The starting design was an 81-residue minibinder, two helices joined by a loop, set against a DUF6438 domain-containing protein from Hymenobacter. The structures were all models, and every verdict on binding was a prediction drawn from the modeled interface, with nothing measured.

Target sequence: MRTPLLLPLLTLVLSLPSLPACKASRPATAAQPPATTTTVAAPLPKQQEPVLAFGRTSCFGTCPDYTARFFADGRVEYEGRKHAPVEGNRTVKIDPAVVQQLLREADQIGFSQLRDVYSKGAVDLPSTILSITTAKGTKSVRVDEGGPEGLQKLFVRLDLEVNKALGVVADK

Starting binder: NSYYYYYYYYYYYYKYKFYKFLYKLYMLVYEYLKKQLKKVRKLMAKNLGNKNSDKLFKLHSQLKDKMKMAMKMMKEIMEQM

Predicted structure:
Amino acid sequence: MRTPLLLPLLTLVLSLPSLPACKASRPATAAQPPATTTTVAAPLPKQQEPVLAFGRTSCFGTCPDYTARFFADGRVEYEGRKHAPVEGNRTVKIDPAVVQQLLREADQIGFSQLRDVYSKGAVDLPSTILSITTAKGTKSVRVDEGGPEGLQKLFVRLDLEVNKALGVVADK
Amino acid sequence: NSYYYYYYYYYYYYKYKFYKFLYKLYMLVYEYLKKQLKKVRKLMAKNLGNKNSDKLFKLHSQLKDKMKMAMKMMKEIMEQM
């Protein structure tokens, strides 16, 4: 008999995720109702946001699953997941000039003018996502397959800079 | 002997119907997971600068693991039909 074909089906069905419903934006349930004054908020400086964020997802194989967020001062916040070069959370520091070089390389390939998505619909492939934040806003590009050669080269450079920041020596 | 042929014929007929039914159920699960994956991918791209979006990367990995399992089961069912 009997491969238990129904047991995996039952476990898959019972574990199906649903995304949370988008909740209305309104309800401060805090018991501090009267917003006192209309506070005219000065624009806050953006020193706590990454200027470049890089993500690689899992695939059906052994693809590295990690994110790395680069800040203008050279701080890199990293989370490695399955098959990543380092698992777990790390905060490391690199030369801020390297961050600026990465931003210039993105600009040289016309990153702000790229499509938001390069994909043919395959679900077994990893996705690579790059977001760059400037004064004009944030541009994000997701690549499942394809995309400009310059962008692919930038992804390889980003992998290298992450590995260097983590102290991982590529001995292969 | 005709008795053995009769039993083998109806055994394989009902086995085929059952496996075809299971294949359809796994395919429905796979398609649901694919829809969720597409939604998660959009949220990941919009929120990559915020480290709370790393939870979406974990969800994305879980969805892929489940899709891989469903596809493995569909392949195994096809091999038994």
């Amino acid at each position: 008999m009997r491969t238990p074909l129904l047991l995996p089906l039952l476990t898959l069905v019972l574990s199906l995720p649903s995304l949370p419903a988008c909740k209305a934006s309104r309800p401060a349930t805090a018991a501090q109702p009267p917003a006192t004054t209309t506070t005219v908020a000065a624009p806050l400086p953006k020193q706590q946001e990454p200027v470049l964020a890089f993500g690689r997802t899992s695939c059906f194989g052994t693809c590295p699953d990690y994110t790395a967020r680069f800040f203008a001062d050279g701080r890199v916040e990293y989370e490695g997941r399955k098959h990543a070069p380092v698992e777990g959370n790390r905060t490391v520091k690199i030369d801020p000039a390297v961050v600026q070089q990465l931003l210039r390389e993105a600009d040289q390939i016309g990153f702000s003018q790229l499509r938001d998505v390069y994909s043919k619909g395959a679900v077994d492939l990893p996705s690579t996502i790059l977001s760059i934040t400037t004064a004009k806003g944030t541009k994000s590009v997701r690549v499942d397959e394809g995309g400009p050669e310059g962008l692919q080269k930038l992804f390889v450079r980003l992998d290298l800079e992450v590995n260097k920041a983590l102290g991982v020596v590529a001995d292969k | 002997n005709s008795y053995y042929y009769y039993y083998y014929y109806y055994y394989y007929y009902y086995k085929y119907k059952f496996y075809k039914f299971l294949y359809k159920l796994y395919m429905l699960v796979y398609e649901y997971l694919k829809k969720q994956l597409k939604k998660v991918r959009k949220l990941m791209a919009k929120n990559l600068g915020n480290k709370n979006s790393d939870k979406l990367f974990k969800l994305h990995s879980q969805l892929k693991d489940k899709m891989k399992m469903a596809m493995k089961m569909m392949k195994e069912i096809m091999e038994q039909m």

Both binder helices lay along a leucine-rich stretch of the target, from Leu5 to Leu19. The binder's loop and the residues flanking it covered the target's strands, with binder Leu48 against target Ala53, Phe54 and Ile129. The second helix also met the target's charged Glu79, Arg81 and Lys82, and its loops around Phe60 and Val123. Each round was built on the best design so far, the baseline, and compared with it.

## Round 1: positions 34 and 48

Lys34Glu/Leu48Met was predicted to be very harmful. The model could no longer place the binder reliably, so there were no new contacts to read. Lys34 had rested on target Val123, and Leu48 on a largely nonpolar patch of the strands. Reversing a charge or trading branched leucine for flexible methionine could each have been responsible.

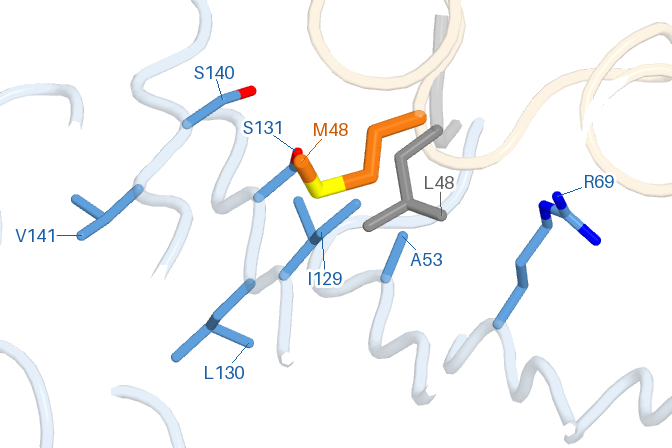
Leu48Met, laid onto the earlier pose near target Ala53, Ile129 and Ser131, with the old side chain gray, the new one orange and target residues blue. Here and below, any dashes link polar atoms that lie close in one sampled model; some don't hold up in repeat predictions, and the text doesn't count them.

## Round 2: positions 48 and 57

Leu48Phe/Phe57Tyr scored far below the baseline. Phe48 still reached target Ala53, Phe54 and Ile129, but lost leucine's contact with Leu130 and its backbone hydrogen bond to Arg69. Tyr57 gave up target Arg56 and touched Ile129, while binder Met44 came off that same isoleucine. Two enlarged side chains may have crowded one patch.

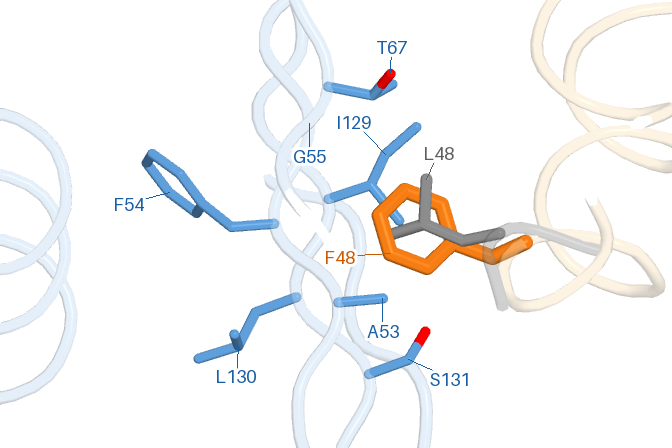
Leu48Phe among target Ala53, Phe54, Gly55 and Ile129.

## Round 3: positions 36 and 48

With Gln36Asn/Leu48Gln, the design scored far below the baseline and had no dependable placement. Gln36 had only grazed target Pro17 and Leu19, which made position 48 the likelier cause. An amide on that nonpolar patch would probably have given up water without finding good hydrogen-bond partners.

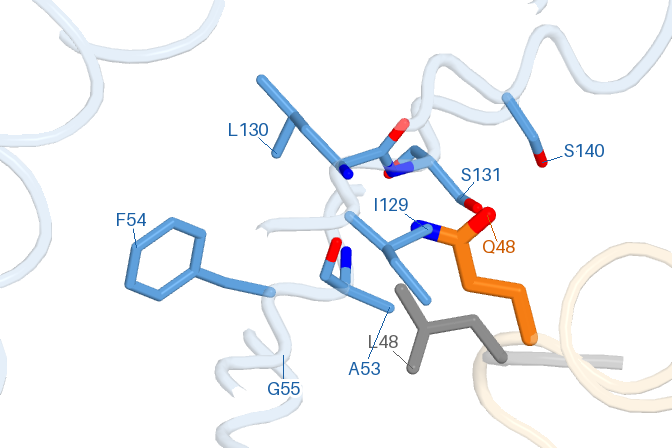
Leu48Gln, laid onto the earlier pose beside target Ala53, Phe54 and Ile129.

## Round 4: positions 41 and 64

Arg41Glu/Lys64Gln was predicted to be severely harmful, leaving the binder's position uncertain. Arg41 had formed a salt bridge with target Asp144, which glutamate might instead have repelled. Lys64 had lain against target Cys59 and Phe60 and donated hydrogen bonds to the backbone of Ser58, Val123 and Leu125. Shorter, neutral glutamine would probably have struggled to tie those loops together.

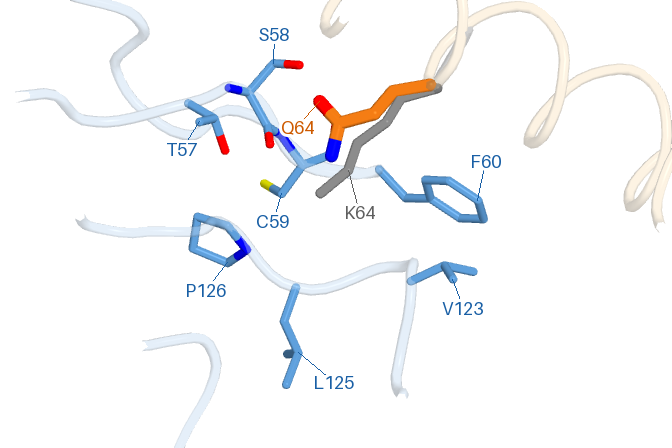
Lys64Gln, laid onto the earlier pose near target Ser58, Phe60, Val123 and Leu125.

## Round 5: positions 49 and 54

Gly49Ala/Asp54Ser scored above the baseline. Asp54 had made salt bridges with target Arg69 and Arg81, but had also sat close to the like charge of Glu79. Serine gave up the bridges and hydrogen-bonded to Glu79, while binder Met44 gained target Thr57 and Leu48 gained Thr67. Ala49, like the glycine, hardly met the target. Relieved repulsion or a stiffer loop could have explained the gain, and both substitutions entered the baseline.

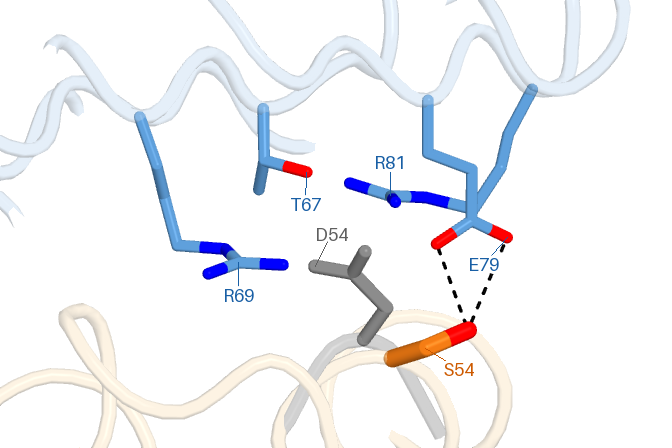
Asp54Ser with target Thr67, Arg69, Glu79 and Arg81.

## Round 6: positions 36 and 50

Gln36Phe/Asn50Asp was predicted to be harmless, but no better, and was not kept. The phenylalanine spread over target Pro17, Ser18 and Leu19, where glutamine had made only glancing contact. Asp50 remained at the fringe of target Arg69 without forming a salt bridge, and binder Phe57 lost target Gly55. The extra packing brought no net benefit.

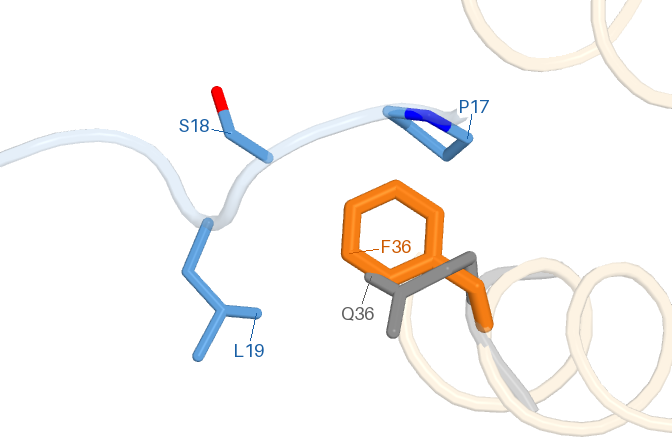
Gln36Phe beside target Pro17, Ser18 and Leu19.

## Round 7: positions 29 and 65

Val29Leu/Asp65Val scored about level with the baseline, which stayed in place. The longer Leu29 added target Leu16 to its contact with Leu12, though binder Tyr26 lost Leu12. Val65 could not keep aspartate's salt bridge to target Lys82. Either that bridge was worth little, or the new packing offset its loss.

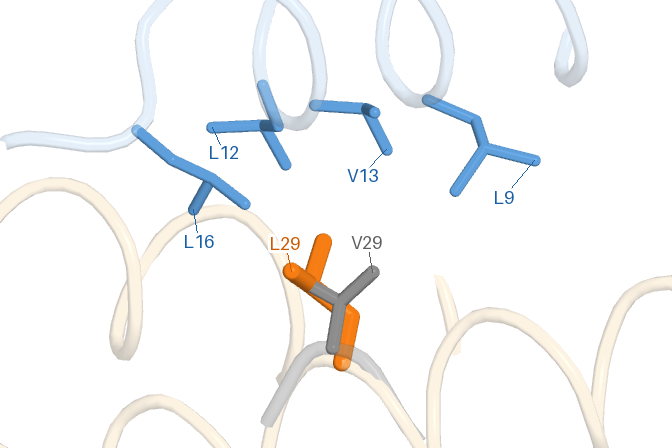
Val29Leu near target Leu9, Leu12, Val13 and Leu16.

## Round 8: positions 25 and 77

Leu25Ile/Ile77Val was predicted to be harmless, with no gain to carry forward. Position 25 still rested on target Leu9, and position 77 on Leu5. These nonpolar contacts apparently tolerated small changes in branching and size.

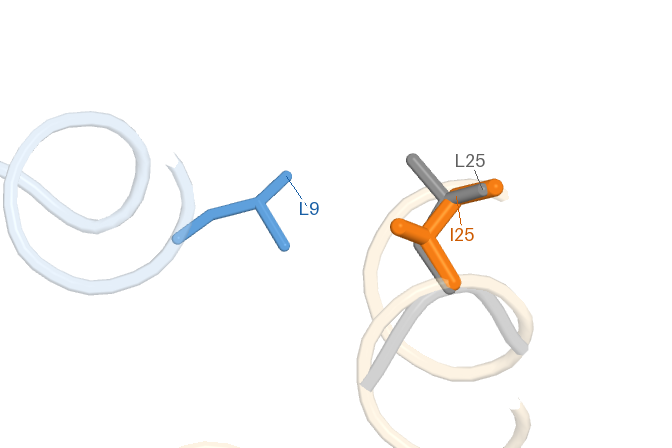
Leu25Ile against target Leu9.

## Round 9: positions 41 and 48

Arg41Gln/Leu48Ile was predicted to be helpful. Glutamine gave up the salt bridge to target Asp144, but stayed against Arg142 without arginine's competing positive charge. Ile48 held target Ala53, Phe54, Thr67 and Ile129 while releasing Leu130 and Ser131. Binder Phe57 lost target Gly55 and Thr67, and Lys64 lost its bond to Ser58.

So the design improved while shedding contacts. Removing a repulsion may have helped, and isoleucine preserved the branched, aliphatic character that methionine, phenylalanine and glutamine lacked at 48. Neither substitution was tested alone, and both joined the baseline.

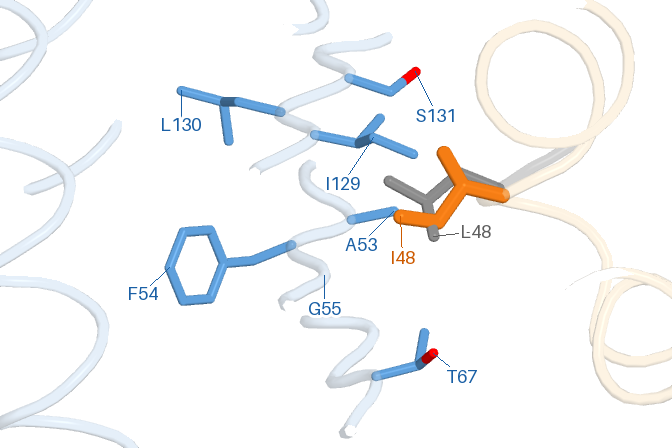
Leu48Ile among target Ala53, Phe54, Thr67 and Ile129.

## Round 10: positions 49 and 59

Ala49Lys/Leu59Ala scored below the baseline. Where alanine had scarcely reached the target, Lys49 made a salt bridge with Glu49, hydrogen-bonded to Thr138 and bonded through its backbone to Arg69. Ala59, however, lost leucine's hold on target Pro17, and binder Phe18 and Leu22 came off target Leu6. The new polar contacts, perhaps weakened by water, may not have paid for the lost packing.

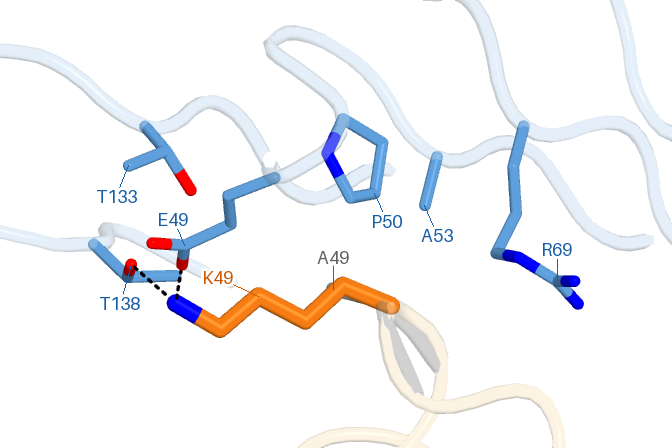
Ala49Lys near target Glu49, Pro50, Arg69 and Thr138.

## Round 11: positions 45 and 69

For Ala45Gln/Met69Phe, the prediction was essentially unchanged, and so was the baseline. Gln45 kept the backbone bond to target Ser140 and added hydrogen bonds to Arg142 and the backbone of Asp116. Phe69 reached target Pro8 as well as Leu12, but binder Tyr26 and Met73 both lost Pro8. The ring seemed largely to have taken over its neighbors' work.

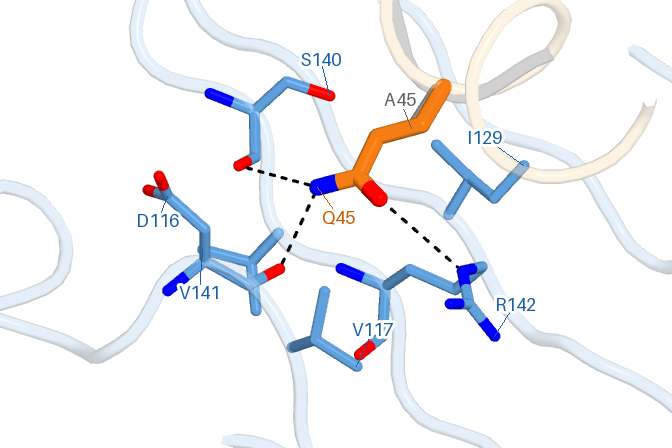
Ala45Gln with target Asp116, Ile129, Ser140 and Arg142.

## Round 12: positions 33 and 45

Leu33Gln/Ala45Leu was predicted to be harmless, without earning a place in the baseline. Gln33 still lay on target Leu16. Leu45 exchanged the backbone bond to target Ser140 for packing along Ser140, Val141 and Arg142, while binder Met44 and Ile48 lost target Thr57 and Thr67, respectively. Position 45 appeared to have room for a larger neutral side chain, polar or not.

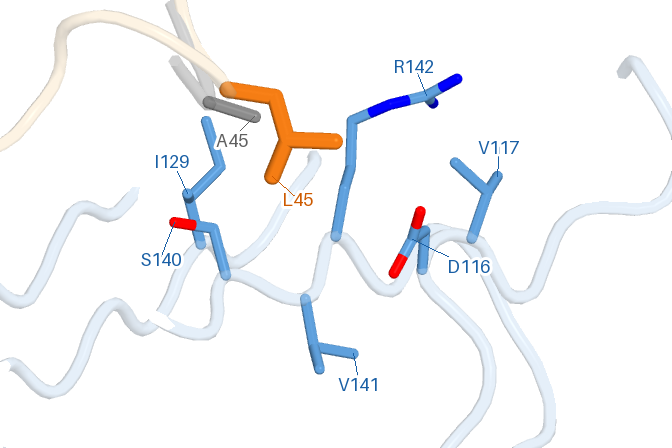
Ala45Leu beside target Ser140, Val141 and Arg142.

## Round 13: positions 34 and 45

Lys34Leu/Ala45Arg scored far below the baseline, and no reliable complex emerged. Arginine at 45 would have brought a positive charge near target Arg142, a plausible source of repulsion. Yet Lys34, which had rested on target Val123, had now been replaced in two heavy losses. That contact alone did not explain why lysine would matter, and the blame remained unresolved.

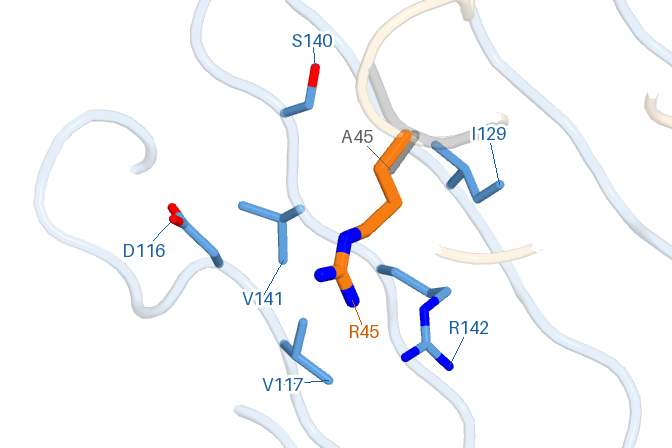
Ala45Arg, laid onto the earlier pose near target Asp116, Ser140 and Arg142.

## Round 14: positions 36 and 49

Gln36Lys/Ala49Met scored roughly even with the baseline and was set aside. Position 36 shifted from target Leu19 to Pro17. Met49 reached far beyond alanine, covering target Pro50 through Ala53 and Ser131 through Thr133. Meanwhile binder Lys39 and Val40 lost target Leu19, and Leu59 lost Pro17. Gains and losses may have canceled, and losing that Pro17 contact was evidently not always costly overall.

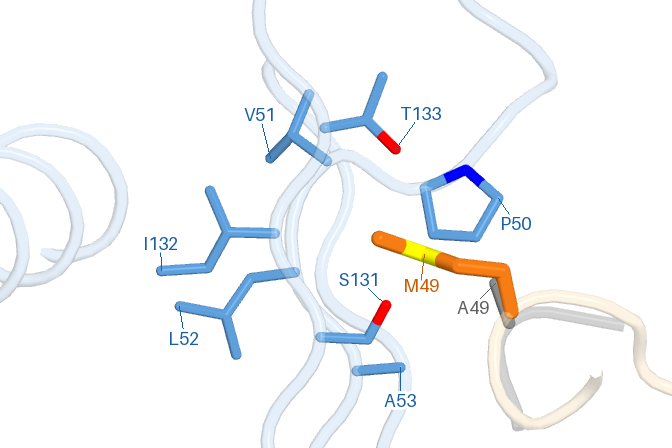
Ala49Met against target Pro50, Ala53, Ser131 and Thr133.

## Round 15: positions 40 and 68

Val40Met/Lys68Trp was predicted to be neither helpful nor harmful, so the baseline stood. Met40 left target Leu19 and only brushed Pro20. Trp68 traded lysine's hydrogen bond to the backbone of target Phe60 for packing on Phe60 and Gly61, and binder Tyr30 also reached Phe60. That aromatic cluster may have been offset by lost contacts with target Pro17 and Ile129.

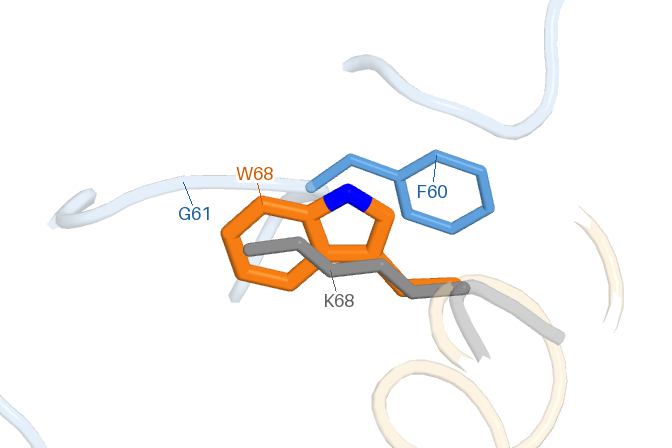
Lys68Trp beside target Phe60 and Gly61.

## Round 16: positions 66 and 69

Lys66Glu/Met69Gln scored close to the baseline and was not adopted. Despite the reversed charge, Glu66 kept its contact with target Leu12 and a hydrogen bond to Ser15, whose backbone now bonded to binder Gln62. Gln69 had no lasting contact where methionine had touched Leu12. Neither the charge at 66 nor the packing at 69 seemed essential.

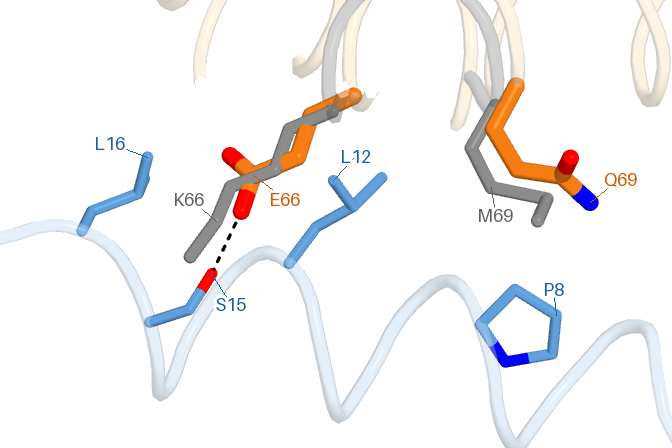
Lys66Glu/Met69Gln near target Pro8, Leu12, Ser15 and Leu16.

## What the predictions favored

The best design came from round 9 and carried Arg41Gln/Leu48Ile/Gly49Ala/Asp54Ser. It scored above the starting design, and its interface was modeled with confidence.

Final binder: NSYYYYYYYYYYYYKYKFYKFLYKLYMLVYEYLKKQLKKVQKLMAKNIANKNSSKLFKLHSQLKDKMKMAMKMMKEIMEQM

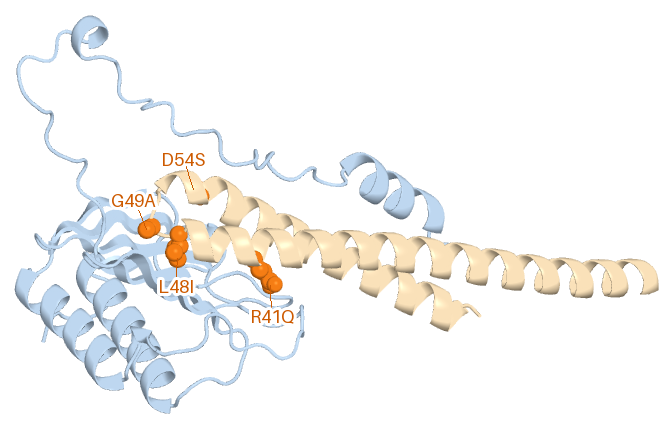
The whole final complex, with the target pale blue, the binder pale orange and the side chains that differ from the start as orange spheres.

Substitutions always came in pairs, so each preference was an inference. The predictions favored a branched aliphatic side chain at binder position 48, seated on target Ala53, Phe54 and Ile129, with Met44 and Phe57 alongside and a small alanine at 49. They favored neutral polar residues where the target mixed its charges: glutamine at 41 beside target Arg142, and serine at 54 beside Glu79. Lysines at 34 and 64, facing the target's Val123 and Phe60 loops, looked safest left in place.

Along the target's leucine-rich stretch, the models supported broad nonpolar cover from binder positions such as 22, 25, 26, 29, 59 and 77, with some freedom in exact shape. Added bulk at 36, 45, 49, 68 or 69 made new contacts without a net predicted gain. The choices to avoid were those found in the losing pairs, chiefly methionine, phenylalanine or glutamine at 48, glutamate at 41, arginine at 45, and replacement of Lys34 or Lys64, with tyrosine at 57 and alanine at 59 also suspect.